# Side chain by side chain: a minibinder for dUTP diphosphatase

Our target was dUTP diphosphatase from Bacillota: MEKIRGFEVVSQFEGQVNLPVRATKGAAGYDFEAATDIIIPSIWKQGVATALKAMLNKEKFIADDATQKEIKPTLIPTGIKAYMGADEYLQLTNRSSNPLKNYLWLANGVGVIDSDYYGNPDNEGHIMFQFLNFGLMDKKIAKGDRIGQGIFLPFLKADQDVTLGDRTGGFGSSGQR

The binder started as: SERARRRREQVREAVERYLRRGNPLQALLILLFGSAIALLDEDIDDVERWAREVAEQLPPFFRELFDQVFEQIFRPLR

Predicted complex (target, then binder):
């Protein structure tokens, strides 16, 4: 059978995760589950040490220390890779309840999974969601929890489209060559 | 106060630096933490005024996120 569009489990998670499914016949998005238990730290707890240092130094040099603090998103593994047509991409979006009820935001707004990410030699094309937690408390995610959605979409190319190479590496490696 | 003015200038400059480097997420985080620190010794209405002015430089997605954090996290704590 020809592979047109679909989901597969990456080798590390074989037998451990569920494939994404649509909740209803009319749903455009496929629901993704967390592949592991994971904690998404509150951004405020990550910044507490910087805030305390600023207070102890009486704010005199706070801007340099505080403004250079860098907080990283938490990557949530799904155990899933996706294949699709060369003129398609998979758009990753948040769950509707996450921003308001759980204070969880996708760090980049939406994710974009390129068709040539499937089979990436570094990670097989493993799809992950990147979250920031703007709540005051750490958020525990359990294996099997629904964390986001994926929608397959077409894209168009500009006239005289030029690319600089084949996809290699993991997240964020494309376009750096 | 002079400390508050200096802090506001330093936050604005850092936000602009990260935006020039194409890193609006870090620009947002600097503004959020700079605002949180400012709330320790400035009035919330003053902090909101200057912080929202700086937030206007953010791309729309990050500005909306700043607005939500200010309304949902900062304001209820005061």
């Amino acid at each position: 059978m020809e592979k047109i569009r679909g989901f597969e489990v990456v080798s590390q998670f074989e037998g451990q995760v569920n494939l994404p499914v649509r909740a209803t016949k009319g749903a455009a998005g496929y629901d993704f589950e967390a592949a592991t238990d994971i904690i998404i730290p509150s951004i405020w707890k990550q910044g507490v040490a910087t805030a305390l240092k600023a207070m102890l130094n009486k704010e005199k040099f706070i801007a340099d220390d505080a403004t250079q603090k860098e907080i990283k998103p938490t990557l949530i593994p799904t155990g899933i890779k996706a294949y699709m047509g060369a003129d398609e991409y998979l758009q990753l979006t948040n769950r509707s309840s996450n921003p308001l009820k759980n204070y969880l935001w996708l760090a980049n707004g939406v994710g974009v999974i390129d068709s040539d990410y499937y089979g990436n030699p570094d990670n097989e094309g493993h799809i992950m969601f990147q979250f920031l937690n703007f709540g005051l408390m750490d958020k525990k995610i359990a294996k099997g929890d629904r964390i986001g959605q994926g929608i397959f979409l077409p894209f168009l190319k500009a006239d005289q489209d030029v690319t600089l190479g084949d996809r290699t590496g993991g997240f964020g490696s494309s376009g750096q060559r | 106060s002079e400390r508050a003015r200096r802090r506001r200038e330093q936050v604005r400059e850092a936000v602009e630096r990260y935006l020039r480097r194409g890193n609006p997420l870090q620009a947002l985080l600097i503004l959020l933490f700079g605002s949180a620190i400012a709330l320790l010794d400035e009035d919330i209405d003053d902090v909101e005024r200057w912080a929202r002015e700086v937030a206007e430089q953010l791309p729309p997605f990050f500005r909306e996120l700043f607005d939500q954090v200010f309304e949902q996290i900062f304001r209820p704590l005061r």

Every structure and outcome here came from computational prediction rather than measurement, so real binding may differ.

## Helix 4 and the edges of the site

Let's begin with Arg3→Glu, Leu40→His and Val69→Leu. Of the old binder residues, only Val69, on helix 4, had steady partners: the target's Trp44 and Phe134. Together, these substitutions likely made a poorer binder than the start, which remained our working design. No reliable bound arrangement emerged. Leucine may have crowded those aromatic rings, but we cannot separate the three changes.

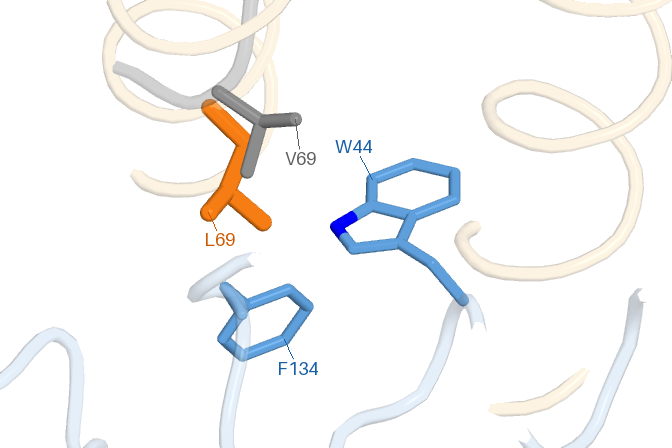
Val69→Leu beside target Trp44 and Phe134, with the old side chain gray, the new one orange and target residues blue. The close-ups each come from a single predicted structure, whose polar contacts are dashed; the text follows the consensus of the predictions, so the two can differ.

Next came Gln72→Ile, at a helix 4 residue that grazed the target's Leu100 and Tyr103. Carrying it, the binder was predicted to bind worse than the working design. Its placement became uncertain; perhaps this partly exposed spot suited a flexible, polar side chain better than a branched, oily one.

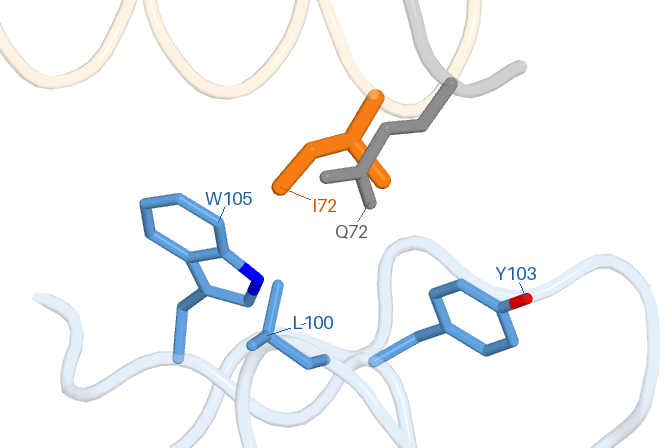
Gln72→Ile with target Leu100, Tyr103 and Trp105.

Now consider Asn23→Arg, in a binder loop with no lasting target contact. With this engineered in, the target was expected to find the binder an essentially unchanged partner, so the substitution was dropped. The arginine only brushed target Asp65, presumably too lightly for the opposite charges to matter.

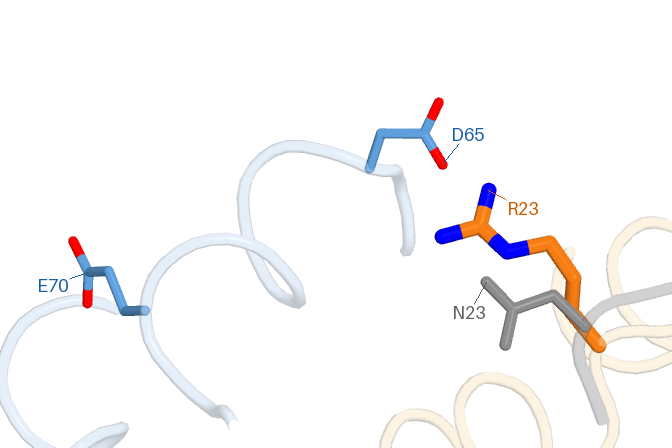
Asn23→Arg near target Asp65 and Glu70.

## Helix 2 and the target's tryptophans

Arg7→Glu, Gln10→Ala and Phe33→Leu arrived together. The first two positions had no consistent partners, while Phe33, on helix 2, nestled among the target's Ile43, Trp44, Gly47 and Ile71. The likely result was a weaker binder than the working design. The complex could not be modelled with confidence. Leucine may have underfilled the ring's space, though it was never tested alone.

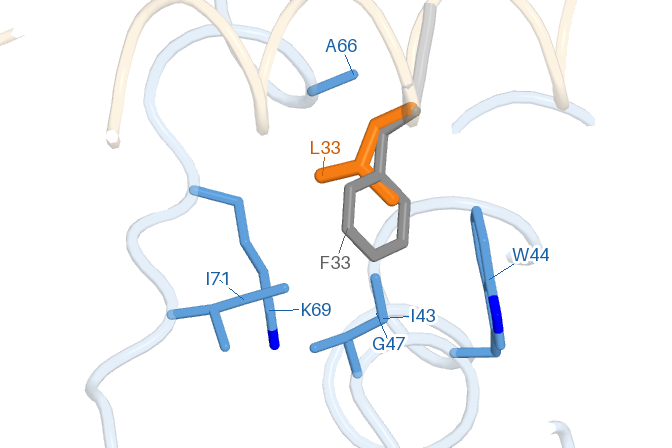
Phe33→Leu among target Ile43, Trp44, Gly47 and Ile71.

Then came Leu25→Gln, Phe61→Lys and Leu65→Phe. The binder's Leu25 had rested on target Leu132, its Phe61 on target Trp105 and Gly109, and its Leu65 on target Trp105 and Phe134. With these substitutions, predicted binding fell below that of the working design. No dependable pose remained. Polar groups on a hydrophobic surface could explain that, as could excess bulk at position 65.

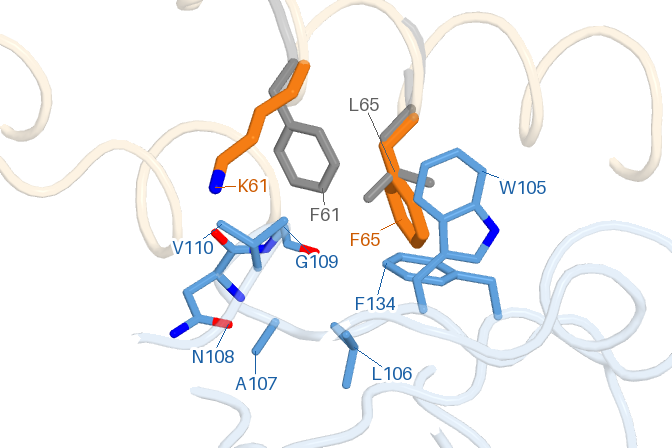
Leu65→Phe and Phe61→Lys against target Trp105, Gly109 and Phe134.

What about Glu9→Arg, Asn23→Gln and Leu40→Arg, all at binder positions without steady contacts? With these built in, the target was predicted to find a looser partner, and the start stayed our working design. The pose was unreliable, leaving no contacts to explain why, though the binder had become more positively charged.

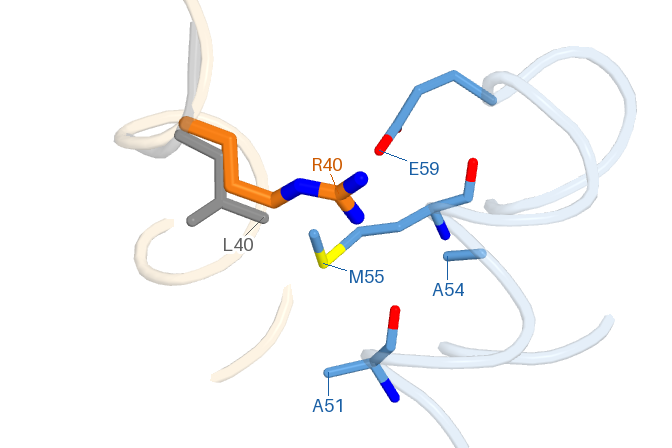
Leu40→Arg near target Ala51, Ala54, Met55 and Glu59.

## Along helix 4

Take Leu65→Ile by itself, replacing the leucine that lay against target Trp105 and Phe134. This was likely a far better binder, and it became the working design. Isoleucine kept both partners. Nearby, binder Glu64 now leaned on target Trp105, while binder Gln68 hydrogen-bonded to that tryptophan and met target Tyr103. Notice that leucine and isoleucine are the same size, but isoleucine branches closer to the backbone. That shape plausibly let the helix seat more snugly.

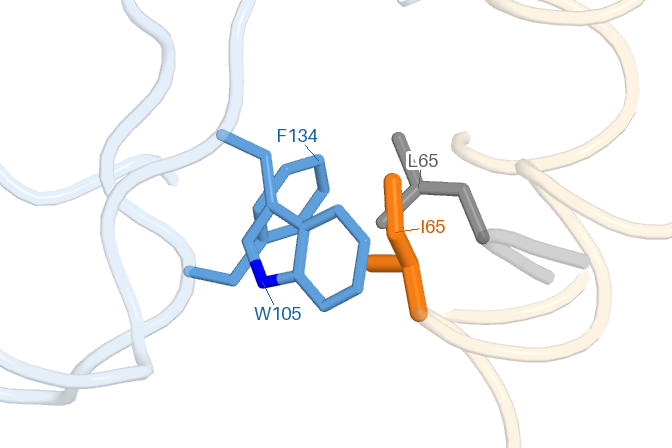
Leu65→Ile beside target Trp105 and Phe134.

Farther along, Leu77→Phe replaced a residue that just reached target Leu136. Carrying it, the binder was expected to bind far worse than the working design. It lost any well-defined placement. The ring may have been too bulky, but so faint a contact hardly explains so large a drop.

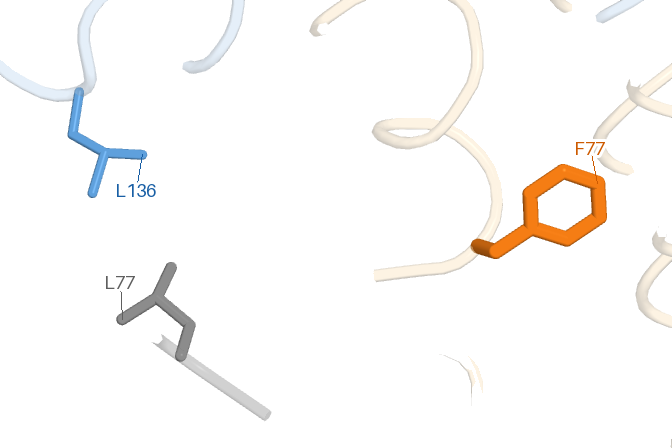
Leu77→Phe near target Leu136.

## Helix 1 and its neighbours

Over on helix 1, Arg7→Phe changed a residue with no regular partner. With this engineered in, the target was predicted to find a tighter partner, and this became the working design. Phe7 lay against the target's Lys58, Phe61 and Ile62. Binder Gln10 also reached target Ile62, binder Phe33 met target Phe61, and binder Asp41 formed a salt bridge with target Lys58, although binder Ile30 lost target Ala63. In this background, the ring may have helped engage a further stretch of the target.

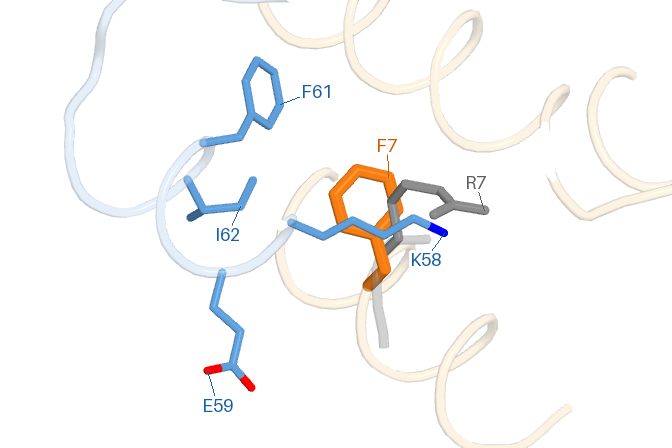
Arg7→Phe with target Lys58, Glu59, Phe61 and Ile62.

Phe7→Trp, Leu25→Tyr and Leu32→Pro altered that same ring, plus the leucines touching target Leu132 and Phe134, respectively. The trio likely gave a much poorer binder than the working design. There was no trustworthy complex to inspect. Proline, lacking a backbone hydrogen-bond donor, may have disrupted helix 2, though either enlarged side chain could also have clashed.

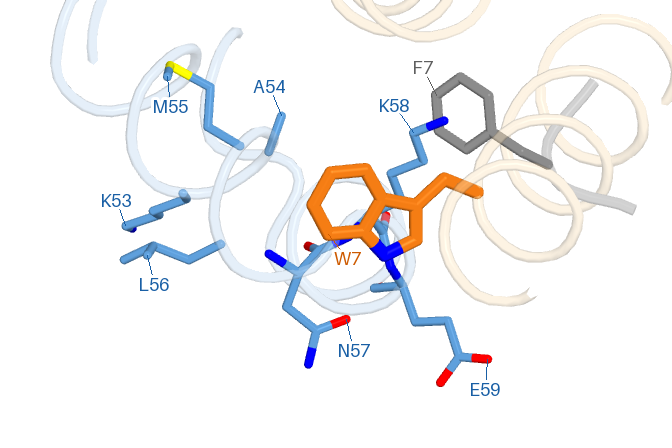
Phe7→Trp alongside target residues Lys53 through Glu59.

Another design combined Arg17→Met, Gly34→Phe and Phe61→Thr. Keep in mind that both chains had a Phe61: binder Arg17 and Gly34 skimmed the target's, while the binder's own covered target Trp105 and Gly109. So modified, the binder was computed to bind far worse than the working design. Its position was unresolved. Lost aromatic surface at binder position 61, or new bulk at 34, might have been responsible.

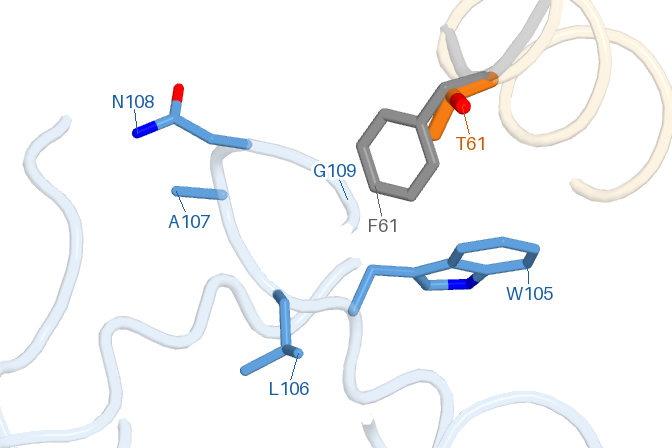
Binder Phe61→Thr opposite target residues Trp105 through Gly109.

Tyr18→Gln replaced a binder tyrosine that hydrogen-bonded to target Asp65. Given this substitution, the target was expected to find much the same partner, and the working design kept its tyrosine. The glutamine made only glancing contact with target Gln68, suggesting that the original bond was worth little, as is common where water competes.

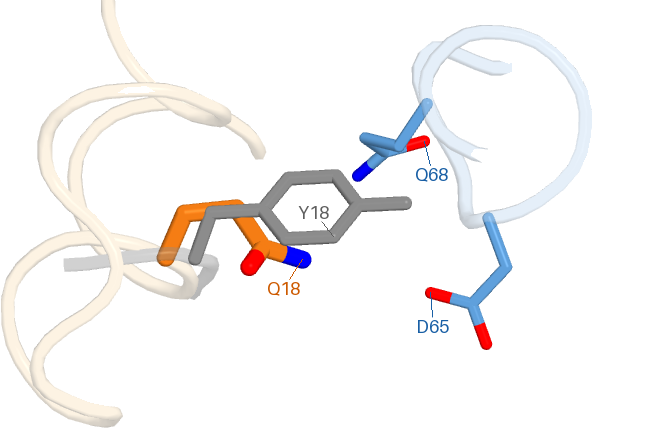
Tyr18→Gln near target Asp65 and Gln68.

Now take Tyr18→Trp, Gln26→Val and Phe74→Arg. Besides Tyr18's bond to target Asp65, binder Gln26 had hydrogen-bonded to target Thr67 and the backbone of target Gln68, and binder Phe74 had pressed against target Trp44. This set likely made a far weaker binder than the working design. No convincing pose was found. Valine's side chain cannot hydrogen-bond, and arginine brought charge to an aromatic contact, but any of the three could have contributed.

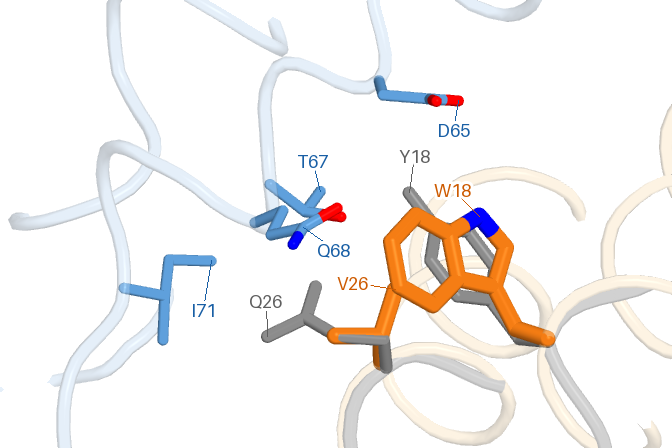
Tyr18→Trp and Gln26→Val with target Asp65, Thr67, Gln68 and Ile71.

## The target's Trp105 strand and Lys58 patch

Gln10→Glu, Ile37→Leu and Phe61→Tyr spanned both regions. The binder's Gln10 had touched target Ile62, its Ile37 target Ala54, Lys58 and Phe61, and its Phe61 target Trp105 and Gly109. Carrying all three, the binder was predicted to bind better, and it became the working design.

Glu10 kept its partner. Leu37 still touched target Ala54 and Phe61, and made a backbone hydrogen bond to target Lys58, while binder Leu29 gained target Ile43. Tyr61 preserved the ring's contacts and added a hydrogen bond to the backbone of target Leu106. That extra hydroxyl offers an attractive explanation, but no design isolated it.

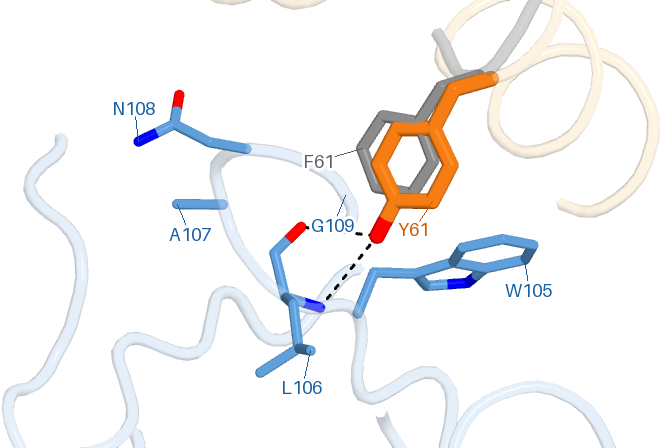
Binder Phe61→Tyr with target Trp105, Leu106 and Gly109.

Phe7→Arg then restored the starting residue, removing a ring that sat on target Lys58 and Phe61. With arginine back, the target was predicted to find a comparable partner, so Phe7 stayed. Arg7 held no steady contact. Binder Leu37 lost target Ala54 and its bond to target Lys58, and binder Tyr18 shifted from target Asp65 to Asp64. That aspartate also gained a salt bridge with binder Arg17 and, through its backbone, a hydrogen bond with binder Gln26. These contacts may have compensated, making the ring dispensable here.

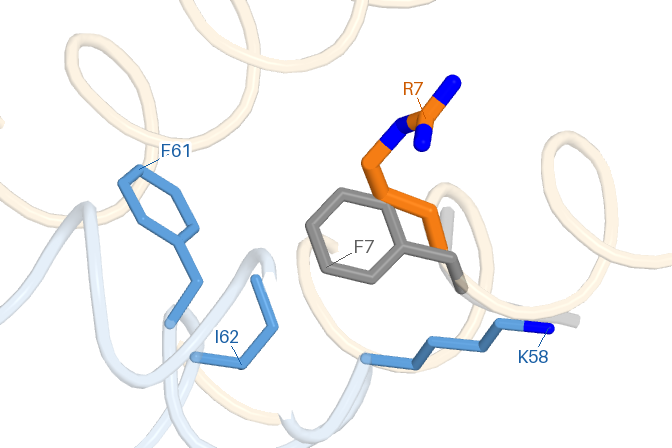
Phe7→Arg beside target Lys58, Phe61 and Ile62.

Leu37→Ile was another reversal, at the leucine contacting target Ala54, Lys58 and Phe61. It left the binder likely on par with the working design, which kept leucine. Isoleucine touched all three without the backbone hydrogen bond, suggesting that the earlier gain owed more to Glu10, Tyr61 or both.

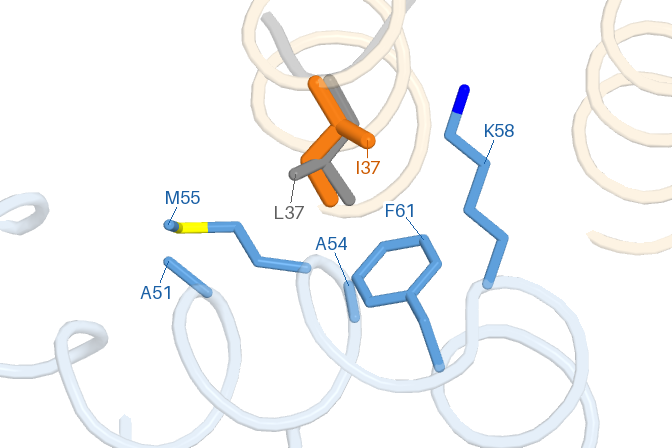
Leu37→Ile among target Ala54, Lys58 and Phe61.

## The whole interface

The best design overall, predicted to bind far better than the start, carried Arg7→Phe, Gln10→Glu, Ile37→Leu, Phe61→Tyr and Leu65→Ile: SERARRFREEVREAVERYLRRGNPLQALLILLFGSALALLDEDIDDVERWAREVAEQLPPYFREIFDQVFEQIFRPLR

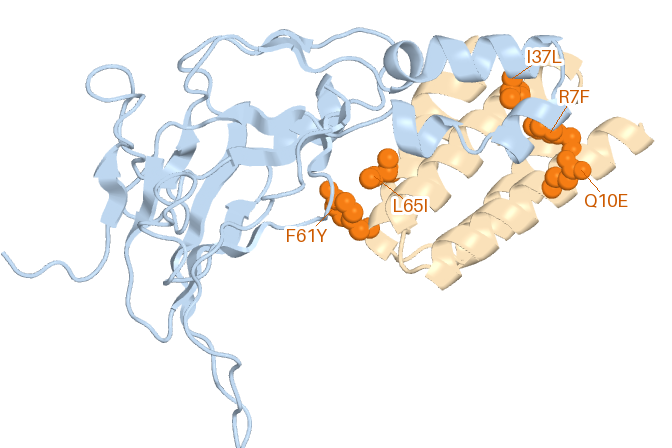
The final complex, with the target pale blue, the binder pale orange and side chains that differ from the start as orange spheres.

So what did this target want? The predictions favored closely fitted hydrophobic side chains on its Trp105 and Phe134, most clearly isoleucine at binder position 65. They also favored Tyr61, which combined packing with a hydrogen bond, in company with Glu10. In the modelled complex, the binder's Phe33 and Phe74 covered target Trp44, its leucines 25, 28, 29 and 32 extended the hydrophobic face, and its Gln26 and Gln68 supplied hydrogen bonds, though none of these was tested alone.

Elsewhere on the binder there was latitude: position 37 accepted leucine or isoleucine, 18 accepted glutamine, and Phe7 helped in one background but was replaceable in another. The predictions argued against isoleucine at 72 and phenylalanine at 77. More tentatively, because those substitutions came in groups, they disfavored shrinking or charging the central aromatics and putting proline into helix 2.